The target is an EthD domain-containing protein from the fungus Periconia. The binding site is a largely helical surface, rich in glutamates, beside a short loop and strand.

Target sequence: MSTSTAKPAVIITCLYPRVPEFSFNTDYYLSTHIPLAKELWGPLGMGRVSVAEVTGSPDYAYKITIEFKDLESWETALEDESTRRLGDDGKNFTNSKPVFIAGNVIG

Starting nanobody: QVQLVESGGGLVQAGGSLRLSCAASGSFNVLPTRGWYRQAPGKQRELVAAINLRGTINYADSVKGRFTLSRDNAKNTVYLQMNSLKPEDTAVYYCNVKLGGDYWGQGTQVTVSS

Co-folded model of the target and the binder:
Amino acid sequence: MSTSTAKPAVIITCLYPRVPEFSFNTDYYLSTHIPLAKELWGPLGMGRVSVAEVTGSPDYAYKITIEFKDLESWETALEDESTRRLGDDGKNFTNSKPVFIAGNVIG
Amino acid sequence: QVQLVESGGGLVQAGGSLRLSCAASGSFNVLPTRGWYRQAPGKQRELVAAINLRGTINYADSVKGRFTLSRDNAKNTVYLQMNSLKPEDTAVYYCNVKLGGDYWGQGTQVTVSS
């Protein structure tokens, strides 16, 4: 029995647009990129992460939902030098540039 | 992957004004902390003003009330309005973006003559 008593104050949505000649290595993403993100952002306030393949949209192929402790923690993660490694790792799995959308949890 | 272009520096008499601009040529897809630092000869680079994700602006004590930082997110540009300039404001001013560490512009010289 293990439960989290921490409730995220921020939800980040990461979207990968469909681009010409779209390419996305899902095995690499799930086995390497996501574990790297957890290693680097976990200490900075990252919580649960869920990866979904988008259905019914001509504009986006993948959607990732990322919980963060609060907006300050998200800001710290964005500024942290290690985050450059996550950005640079994108070339190893996709030709799409992600969009990050942050929102305060209100319900 | 972020390129920064500063403009607006120059020579000005004490009491005068200058407006610095910093345009980013890359796409951020977020609202990173951005701002200005300055470095006088023989001194360490110091913060002048920065605006964070939340819109909070932090000014160095030495410029409060004289300098105003603003941003135009649609143009990926930040501005530093420098009023009531003093000789001690003489420095190279550097634009900064904090996104996976620091990105710096090449710097623009501001010289304030007495």
């Amino acid at each position: 029995m293990s439960t989290s008593t921490a409730k995220p104050a921020v939800i980040i949505t990461c979207l990968y647009p469909r681009v010409p000649e779209f390419s996305f290595n899902t095995d690499y993403y799930l086995s390497t990129h996501i574990p790297l993100a957890k290693e680097l952002w976990g200490p900075l306030g990252m919580g649960r992460v869920s990866v979904a393949e988008v259905t019914g949209s001509p504009d986006y192929a993948y959607k990732i939902t990322i919980e963060f402790k609060d907006l300050e923690s998200w800001e710290t993660a964005l500024e942290d030098e290690s985050t450059r490694r996550l950005g640079d790792d994108g070339k190893n799995f996709t030709n799409s540039k992600p969009v990050f959308i942050a929102g305060n949890v209100i319900g | 992957q972020v390129q920064l272009v500063e403009s607006g520096g120059g020579l000005v008499q004490a009491g005068g004004s200058l407006r610095l601009s910093c345009a980013a040529s890359g796409s951020f897809n977020v609202l990173p902390t951005r701002g200005w630092y300055r470095q006088a000869p023989g001194k360490q680079r110091e913060l002048v003003a920065a605006i964070n994700l939340r819109g909070t602006i932090n000014y160095a004590d030495s410029v409060k009330g004289r300098f105003t930082l603003s941003r135009d997110n649609a143009k990926n540009t930040v501005y530093l309005q420098m009023n009531s300039l003093k000789p001690e404001d003489t420095a190279v001013y550097y634009c900064n973006v904090k996104l996976g560490g620091d990105y710096w512009g090449q710097g623009t010289q501001v010289t304030v003559s007495s």

Numbering runs sequentially along each chain, not by an antibody scheme. All structures and outcomes here are computed, not measured, and real binding may differ. Each candidate is made from the current lead, initially the starting nanobody.

## Candidate 1: L99G

Leu99, in the binder's CDR3 loop, rests against target Leu78. Is L99G predicted to bind more tightly than the current lead?

No, far less tightly, and the swap is dropped. No reliable bound arrangement emerges. Glycine probably both removes a hydrophobic contact and loosens the loop.

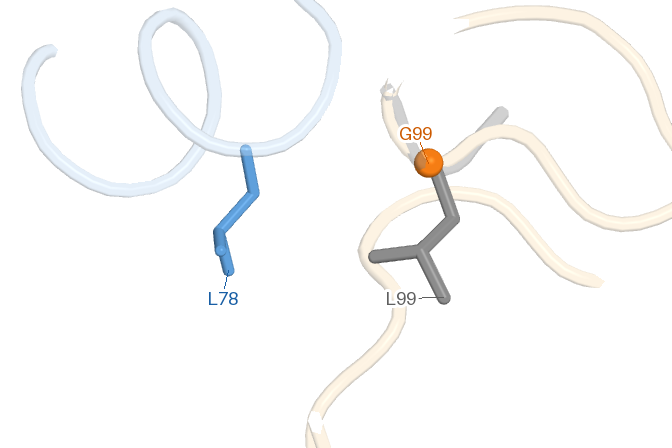
L99G beside target Leu78, with the old side chain gray, the new residue orange and the target blue. Here and below, any dashes link polar atoms that lie close in one sampled model; the discussion ignores those that don't recur across predictions.

## Candidate 2: F28W

Phe28, in CDR1, has no consistent contact with the target. Does F28W make a better, worse or equivalent binder?

A better one, by prediction, and it becomes the lead. Trp28 lies against target Trp41, Leu78, Thr83, Gly87 and Phe100, while binder Pro32 gains contact with target Leu78 and Glu79. The larger ring likely reaches a mostly nonpolar patch that phenylalanine cannot fill.

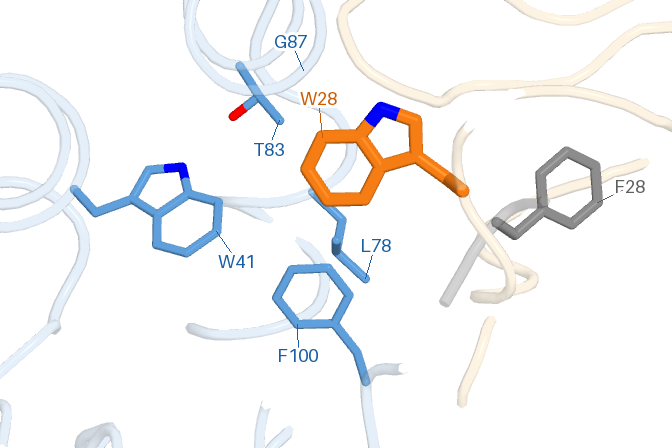
F28W among target Trp41, Leu78, Thr83, Gly87 and Phe100, with the old binder laid onto the new pose.

## Candidate 3: W28F and D102N

Binder Trp28 occupies that patch, and Asp102 in CDR3 grazes target Arg84. Should we worry about W28F with D102N?

Yes, binding is predicted to worsen, so the lead stays. Phe28 only brushes target Pro98, while Asn102 still grazes Arg84. Losing the tryptophan is the likelier cause, though the swaps are not separated here.

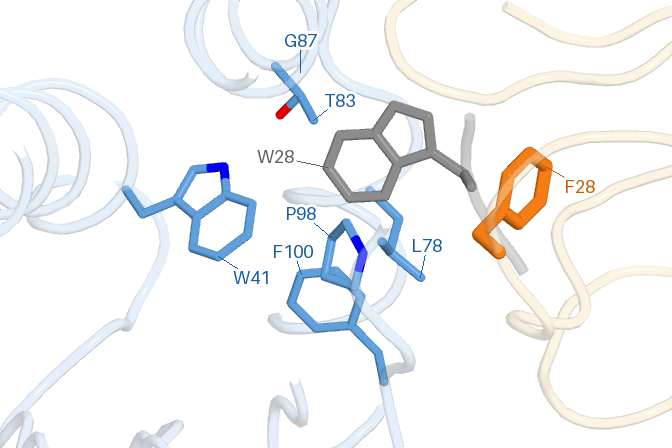
W28F near target Trp41, Leu78, Thr83, Gly87, Pro98 and Phe100.

## Candidate 4: T33D and N52E

Thr33 in CDR1 hydrogen-bonds to target Glu75 and Glu79, and Asn52 in CDR2 touches Glu75. How does T33D with N52E look?

Poor: predicted binding deteriorates sharply, with no dependable placement on the target. Both are discarded. The added carboxylates probably repel the glutamates, but neither can be blamed alone.

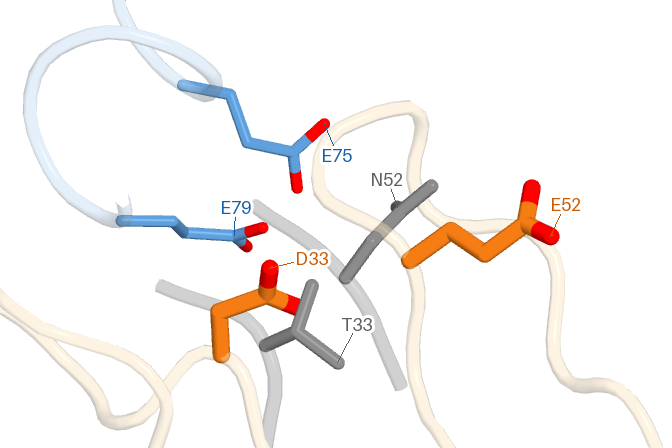
T33D and N52E laid onto the earlier pose, near target Glu75 and Glu79.

## Candidate 5: R34M and Y103Q

Arg34 in CDR1 makes no lasting target contact, while Tyr103 in CDR3 leans on target Arg84 and hydrogen-bonds to it. Is R34M with Y103Q an improvement or a regression?

A predicted improvement, and both carry forward. Met34 has no regular partner on the target, and Gln103 only skims Arg84. Binder Arg54 gains a salt bridge to target Glu72, but the contacts do not show which swap helps or why.

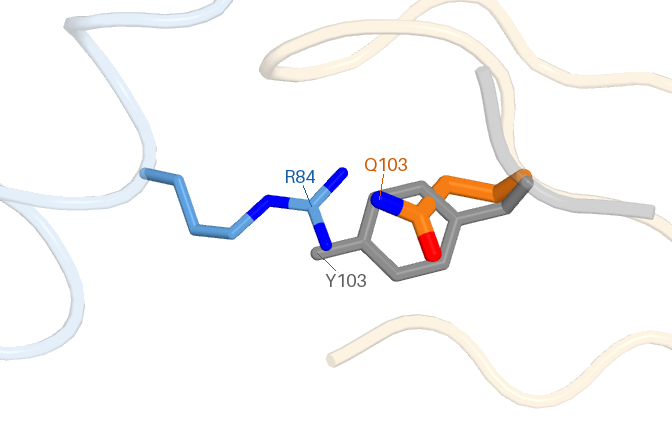
Y103Q beside target Arg84.

## Candidate 6: G101D

Gly101 in CDR3 hydrogen-bonds to target Glu79, backbone to backbone. Is G101D expected to bind more tightly?

No, less tightly, and the lead is unchanged. Asp101 forms a salt bridge with target Arg84 but loses the backbone bond. Glycine may permit a loop shape that a side chain disturbs.

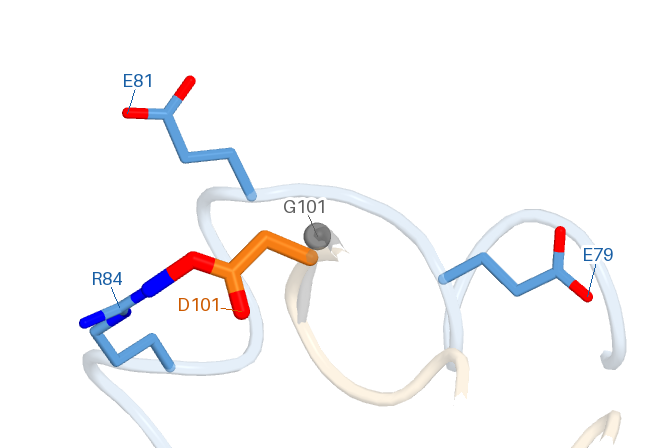
G101D near target Glu79, Glu81 and Arg84.

## Candidate 7: N52L and R54F

In CDR2, Asn52 touches target Glu75, while Arg54 lies against target Leu71 and forms salt bridges with Glu72 and Glu75. Is N52L with R54F better, worse or equivalent?

Far worse in the prediction, with no convincing complex, so neither is kept. Nonpolar side chains probably suit this acidic stretch poorly when they replace polar partners.

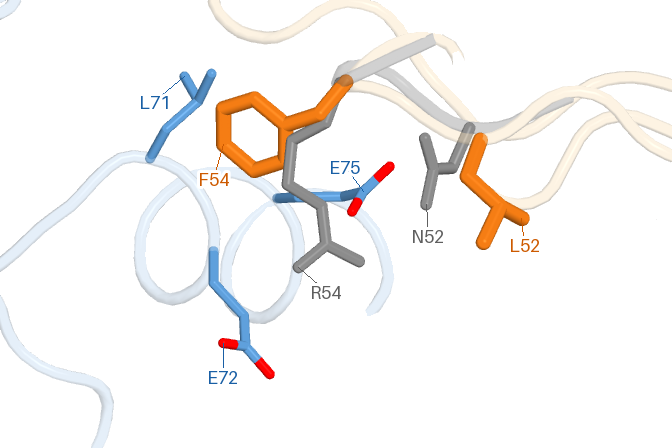
R54F and N52L laid onto the earlier pose, near target Leu71, Glu72 and Glu75.

## Candidate 8: P32E

Pro32 in CDR1 sits against target Leu78 and Glu79. Is P32E cause for concern?

Yes, binding is predicted to worsen greatly, and the swap is rejected. Glu32 makes no stable contact, and binder Val30 loses Leu78. A carboxylate likely fits badly beside a leucine and another acid.

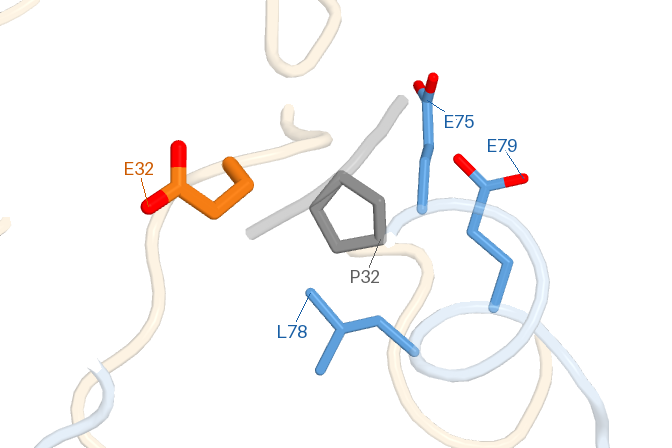
P32E near target Glu75, Leu78 and Glu79.

## Candidate 9: P32R and G100K

Binder Pro32 touches target Leu78 and Glu79, and the backbone of Gly100 in CDR3 hydrogen-bonds to target Leu78 and Arg84. How does P32R with G100K look?

Poor: computed binding falls steeply, and the lead holds. The binder shifts, Arg32 finds no steady partner, and Lys100 bonds to target Thr76 and Glu79 instead. Either swap could be responsible, so positive charge alone seems insufficient on this acidic surface.

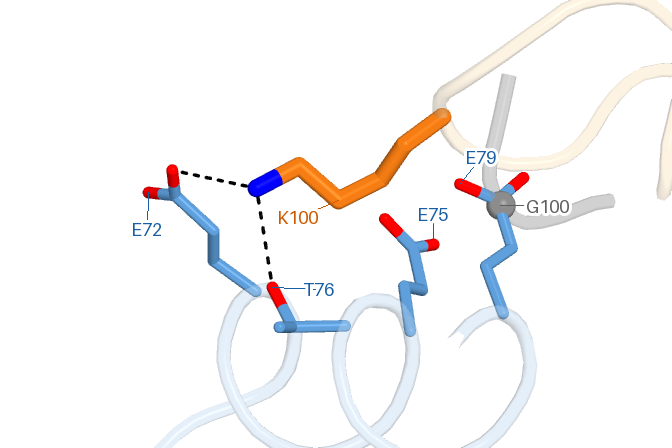
G100K near target Glu72, Glu75, Thr76 and Glu79, with the old binder laid onto the new pose.

## Candidate 10: S27V and G101L

Ser27 in CDR1 brushes target Lys97 and Pro98, and binder Gly101 bonds to the backbone of target Glu79. Is S27V with G101L an improvement or a regression?

A large predicted regression, so both are dropped. Val27 has no consistent contact. Leu101 meets target Glu81 and Arg84 but gives up the Glu79 bond, and binder Pro32 loses its packing. Added bulk may displace the loops.

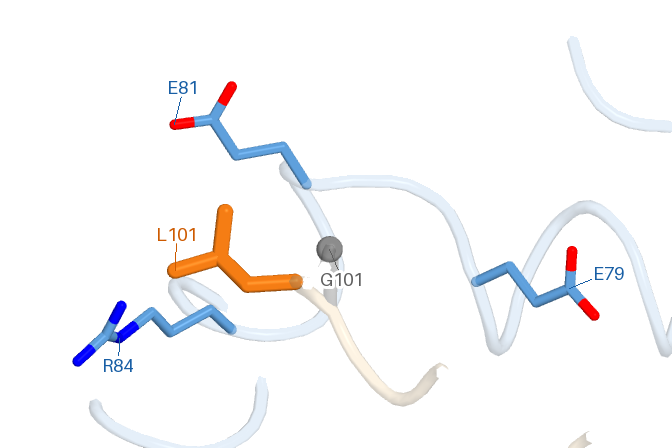
G101L near target Glu79, Glu81 and Arg84.

## Candidate 11: R54K

Binder Arg54 touches target Leu71 and pairs with Glu72 and Glu75. Does R54K tighten predicted binding?

No, it is about as tight, and arginine stays. Lys54 keeps the Leu71 contact and the Glu72 salt bridge, suggesting that either long, positive side chain serves here.

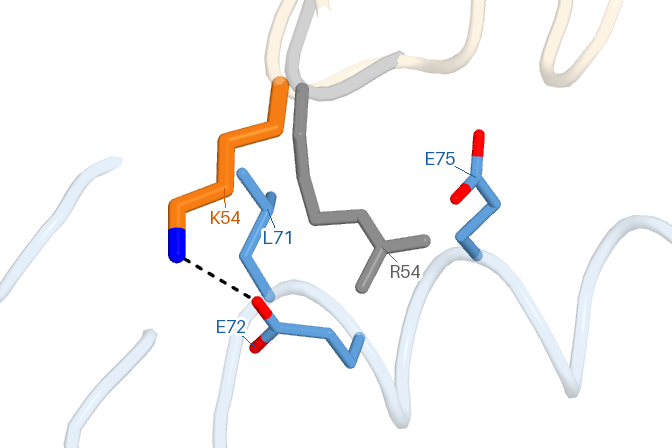
R54K near target Leu71, Glu72 and Glu75.

## Candidate 12: K98V

Lys98 in CDR3 rests on target Glu79. Is K98V better, worse or equivalent?

About equivalent as modelled, and it is not adopted. Val98 also touches Glu79, so the lysine's charge appears dispensable.

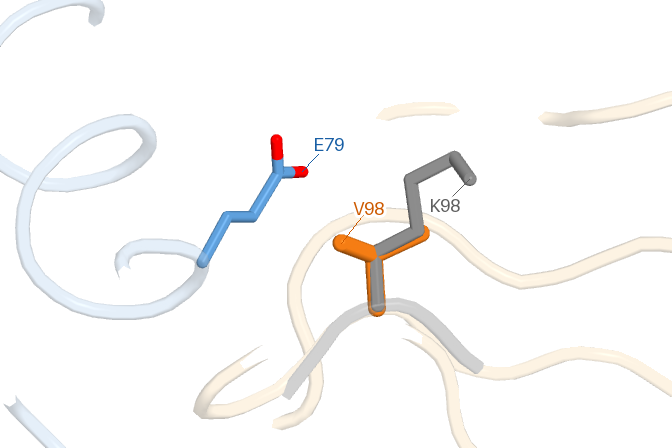
K98V beside target Glu79.

## Candidate 13: P32I

Binder Pro32 lies against target Leu78 and Glu79. Should we worry about P32I?

No, it is expected to enhance binding, and it becomes the lead. Ile32 only grazes Leu78, but binder Asn29 now pairs its backbone with those of target Pro98 and Phe100, and binder Trp28 reaches target Leu86. An uncharged residue without proline's constraint may let CDR1 settle along the strand.

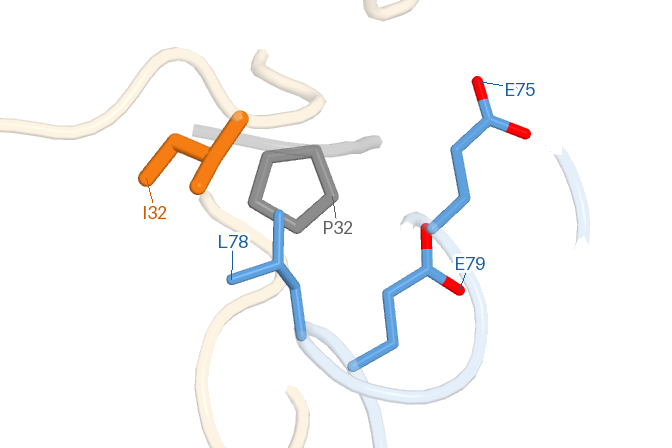
P32I near target Glu75, Leu78 and Glu79.

## Candidate 14: S27D

Binder Ser27 lightly touches target Gly87, Lys97 and Pro98. How does S27D look?

Unremarkable, with predicted binding essentially unchanged, so serine stays. Asp27 comes near the like charge of target Asp88, perhaps tolerated because this position is peripheral.

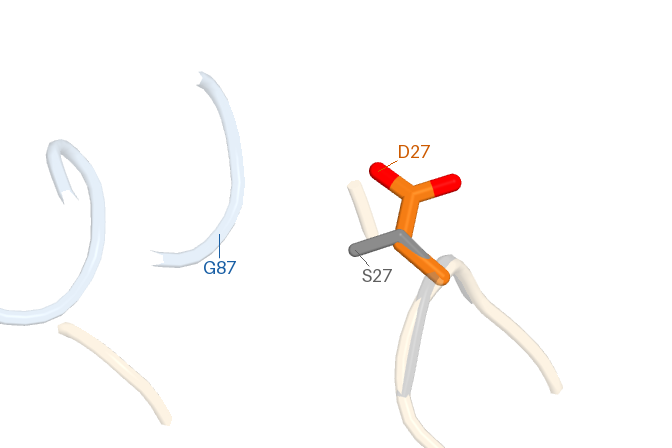
S27D beside target Gly87.

## Candidate 15: S27N and G101E

Binder Ser27 skims target Gly87, Lys97 and Pro98, while binder Gly101 bonds to target Glu79. Is S27N with G101E an improvement or a regression?

A predicted regression, and neither carries forward. Asn27 hydrogen-bonds to Gly87, and Glu101 keeps the backbone bond while adding a salt bridge to target Arg84. However, it also approaches target Glu81, and binder Gly100 loses its Arg84 bond. Those costs may outweigh the gains.

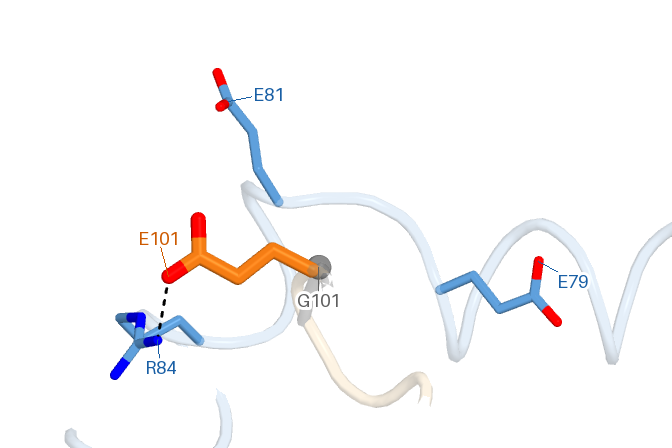
G101E near target Glu79, Glu81 and Arg84.

## Candidate 16: L99A and G101F

In CDR3, Leu99 covers target Leu78 and Gly101 bonds to target Glu79. Is L99A with G101F predicted to bind more tightly?

No, far less tightly, and the lead stands. The binder cannot be placed reliably. Lost hydrophobic contact, crowding by the new ring, or both could explain this.

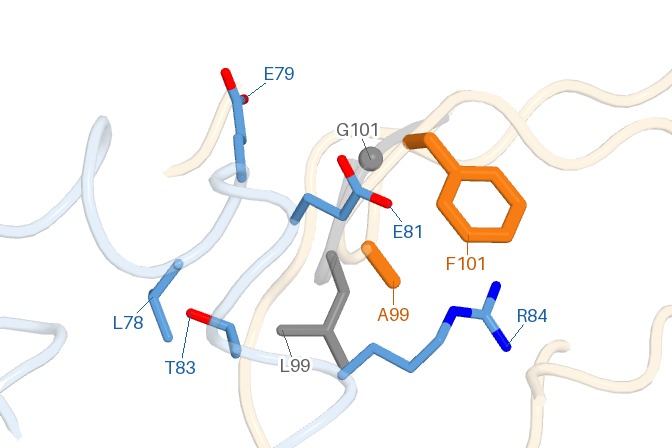
G101F and L99A near target Leu78, Glu79, Glu81, Thr83 and Arg84.

## Candidate 17: L53R and G101Q

Leu53 in CDR2 touches target Glu75, and binder Gly101 holds the backbone of target Glu79. Is L53R with G101Q better, worse or equivalent?

Far worse by prediction, so both are discarded. Arg53 gains a salt bridge to Glu75 and Gln101 keeps the backbone bond, though binder Gly100 loses its bond to target Arg84. The contacts do not explain so large a drop.

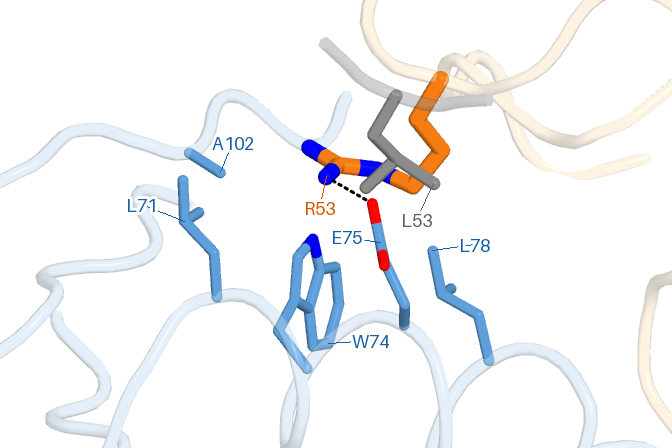
L53R near target Leu71, Trp74, Glu75 and Leu78.

## Candidate 18: W28H

Binder Trp28 nestles among target Trp41, Thr83, Leu86, Gly87, Pro98 and Phe100. Is W28H cause for concern?

Yes, binding is predicted to weaken greatly, and tryptophan stays. His28 keeps no lasting contact, probably because it is too small and polar for this patch.

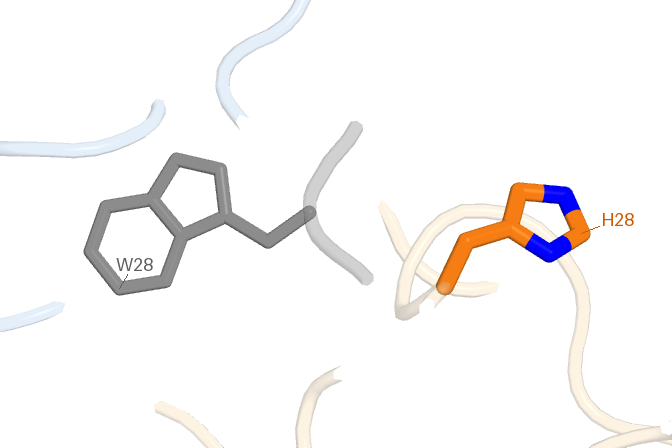
W28H, with the old binder laid onto the new pose and no target residue close enough to draw.

## Candidate 19: R54L and G101K

Binder Arg54 touches target Leu71 and forms a salt bridge with Glu75, while binder Gly101 bonds to target Glu79. How does R54L with G101K look?

Poor: predicted binding deteriorates severely, no trustworthy complex emerges, and neither is kept. The lost charge at position 54, the new side chain at 101, or both may be responsible.

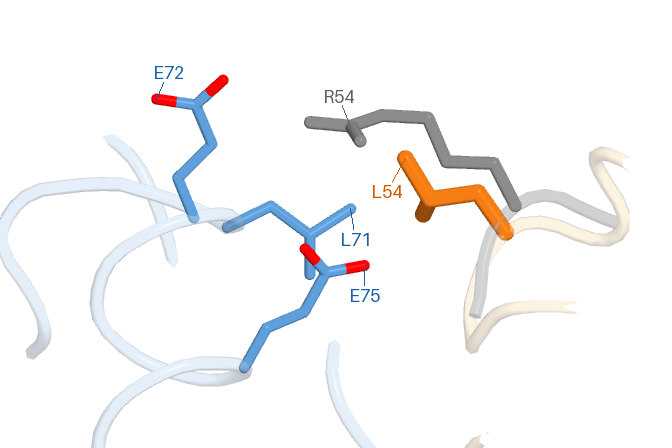
R54L laid onto the earlier pose, near target Leu71, Glu72 and Glu75.

## The final design

The best design is candidate 13, which carries F28W, P32I, R34M and Y103Q. It is predicted to bind far better than the start, with a confidently modelled interface.

Final sequence: QVQLVESGGGLVQAGGSLRLSCAASGSWNVLITMGWYRQAPGKQRELVAAINLRGTINYADSVKGRFTLSRDNAKNTVYLQMNSLKPEDTAVYYCNVKLGGDQWGQGTQVTVSS

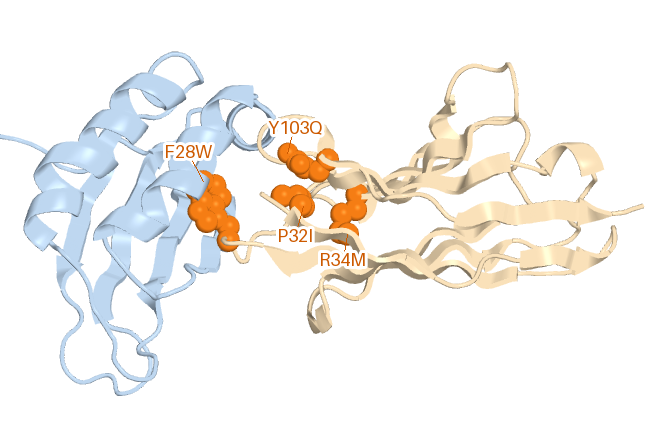
The final complex, with the target pale blue, the binder pale orange and the changed side chains as orange spheres.

## What this target wants

In CDR1, the predictions favor tryptophan at position 28, covering the patch around target Trp41 and Phe100. Binder Asn29 pairs with the target strand through its backbone, and binder Val30 lies on target Leu78 and Phe100. At position 32, isoleucine is preferred to proline.

In CDR2, they favor arginine or lysine at position 54, facing target Glu72 and Glu75. In CDR3, they favor leucine at 99 against target Leu78, followed by glycines at 100 and 101, whose backbones bond to target Leu78, Glu79 and Arg84. Binder positions 27 and 98 tolerate some change.

The predictions argue against smaller rings at binder position 28, charge at 32, shortening Leu99, and acidic swaps facing the glutamates. Every candidate with a side chain at 101 also fares worse, although only aspartate is tested alone. On this surface, a new salt bridge seems a poor trade for a close backbone fit.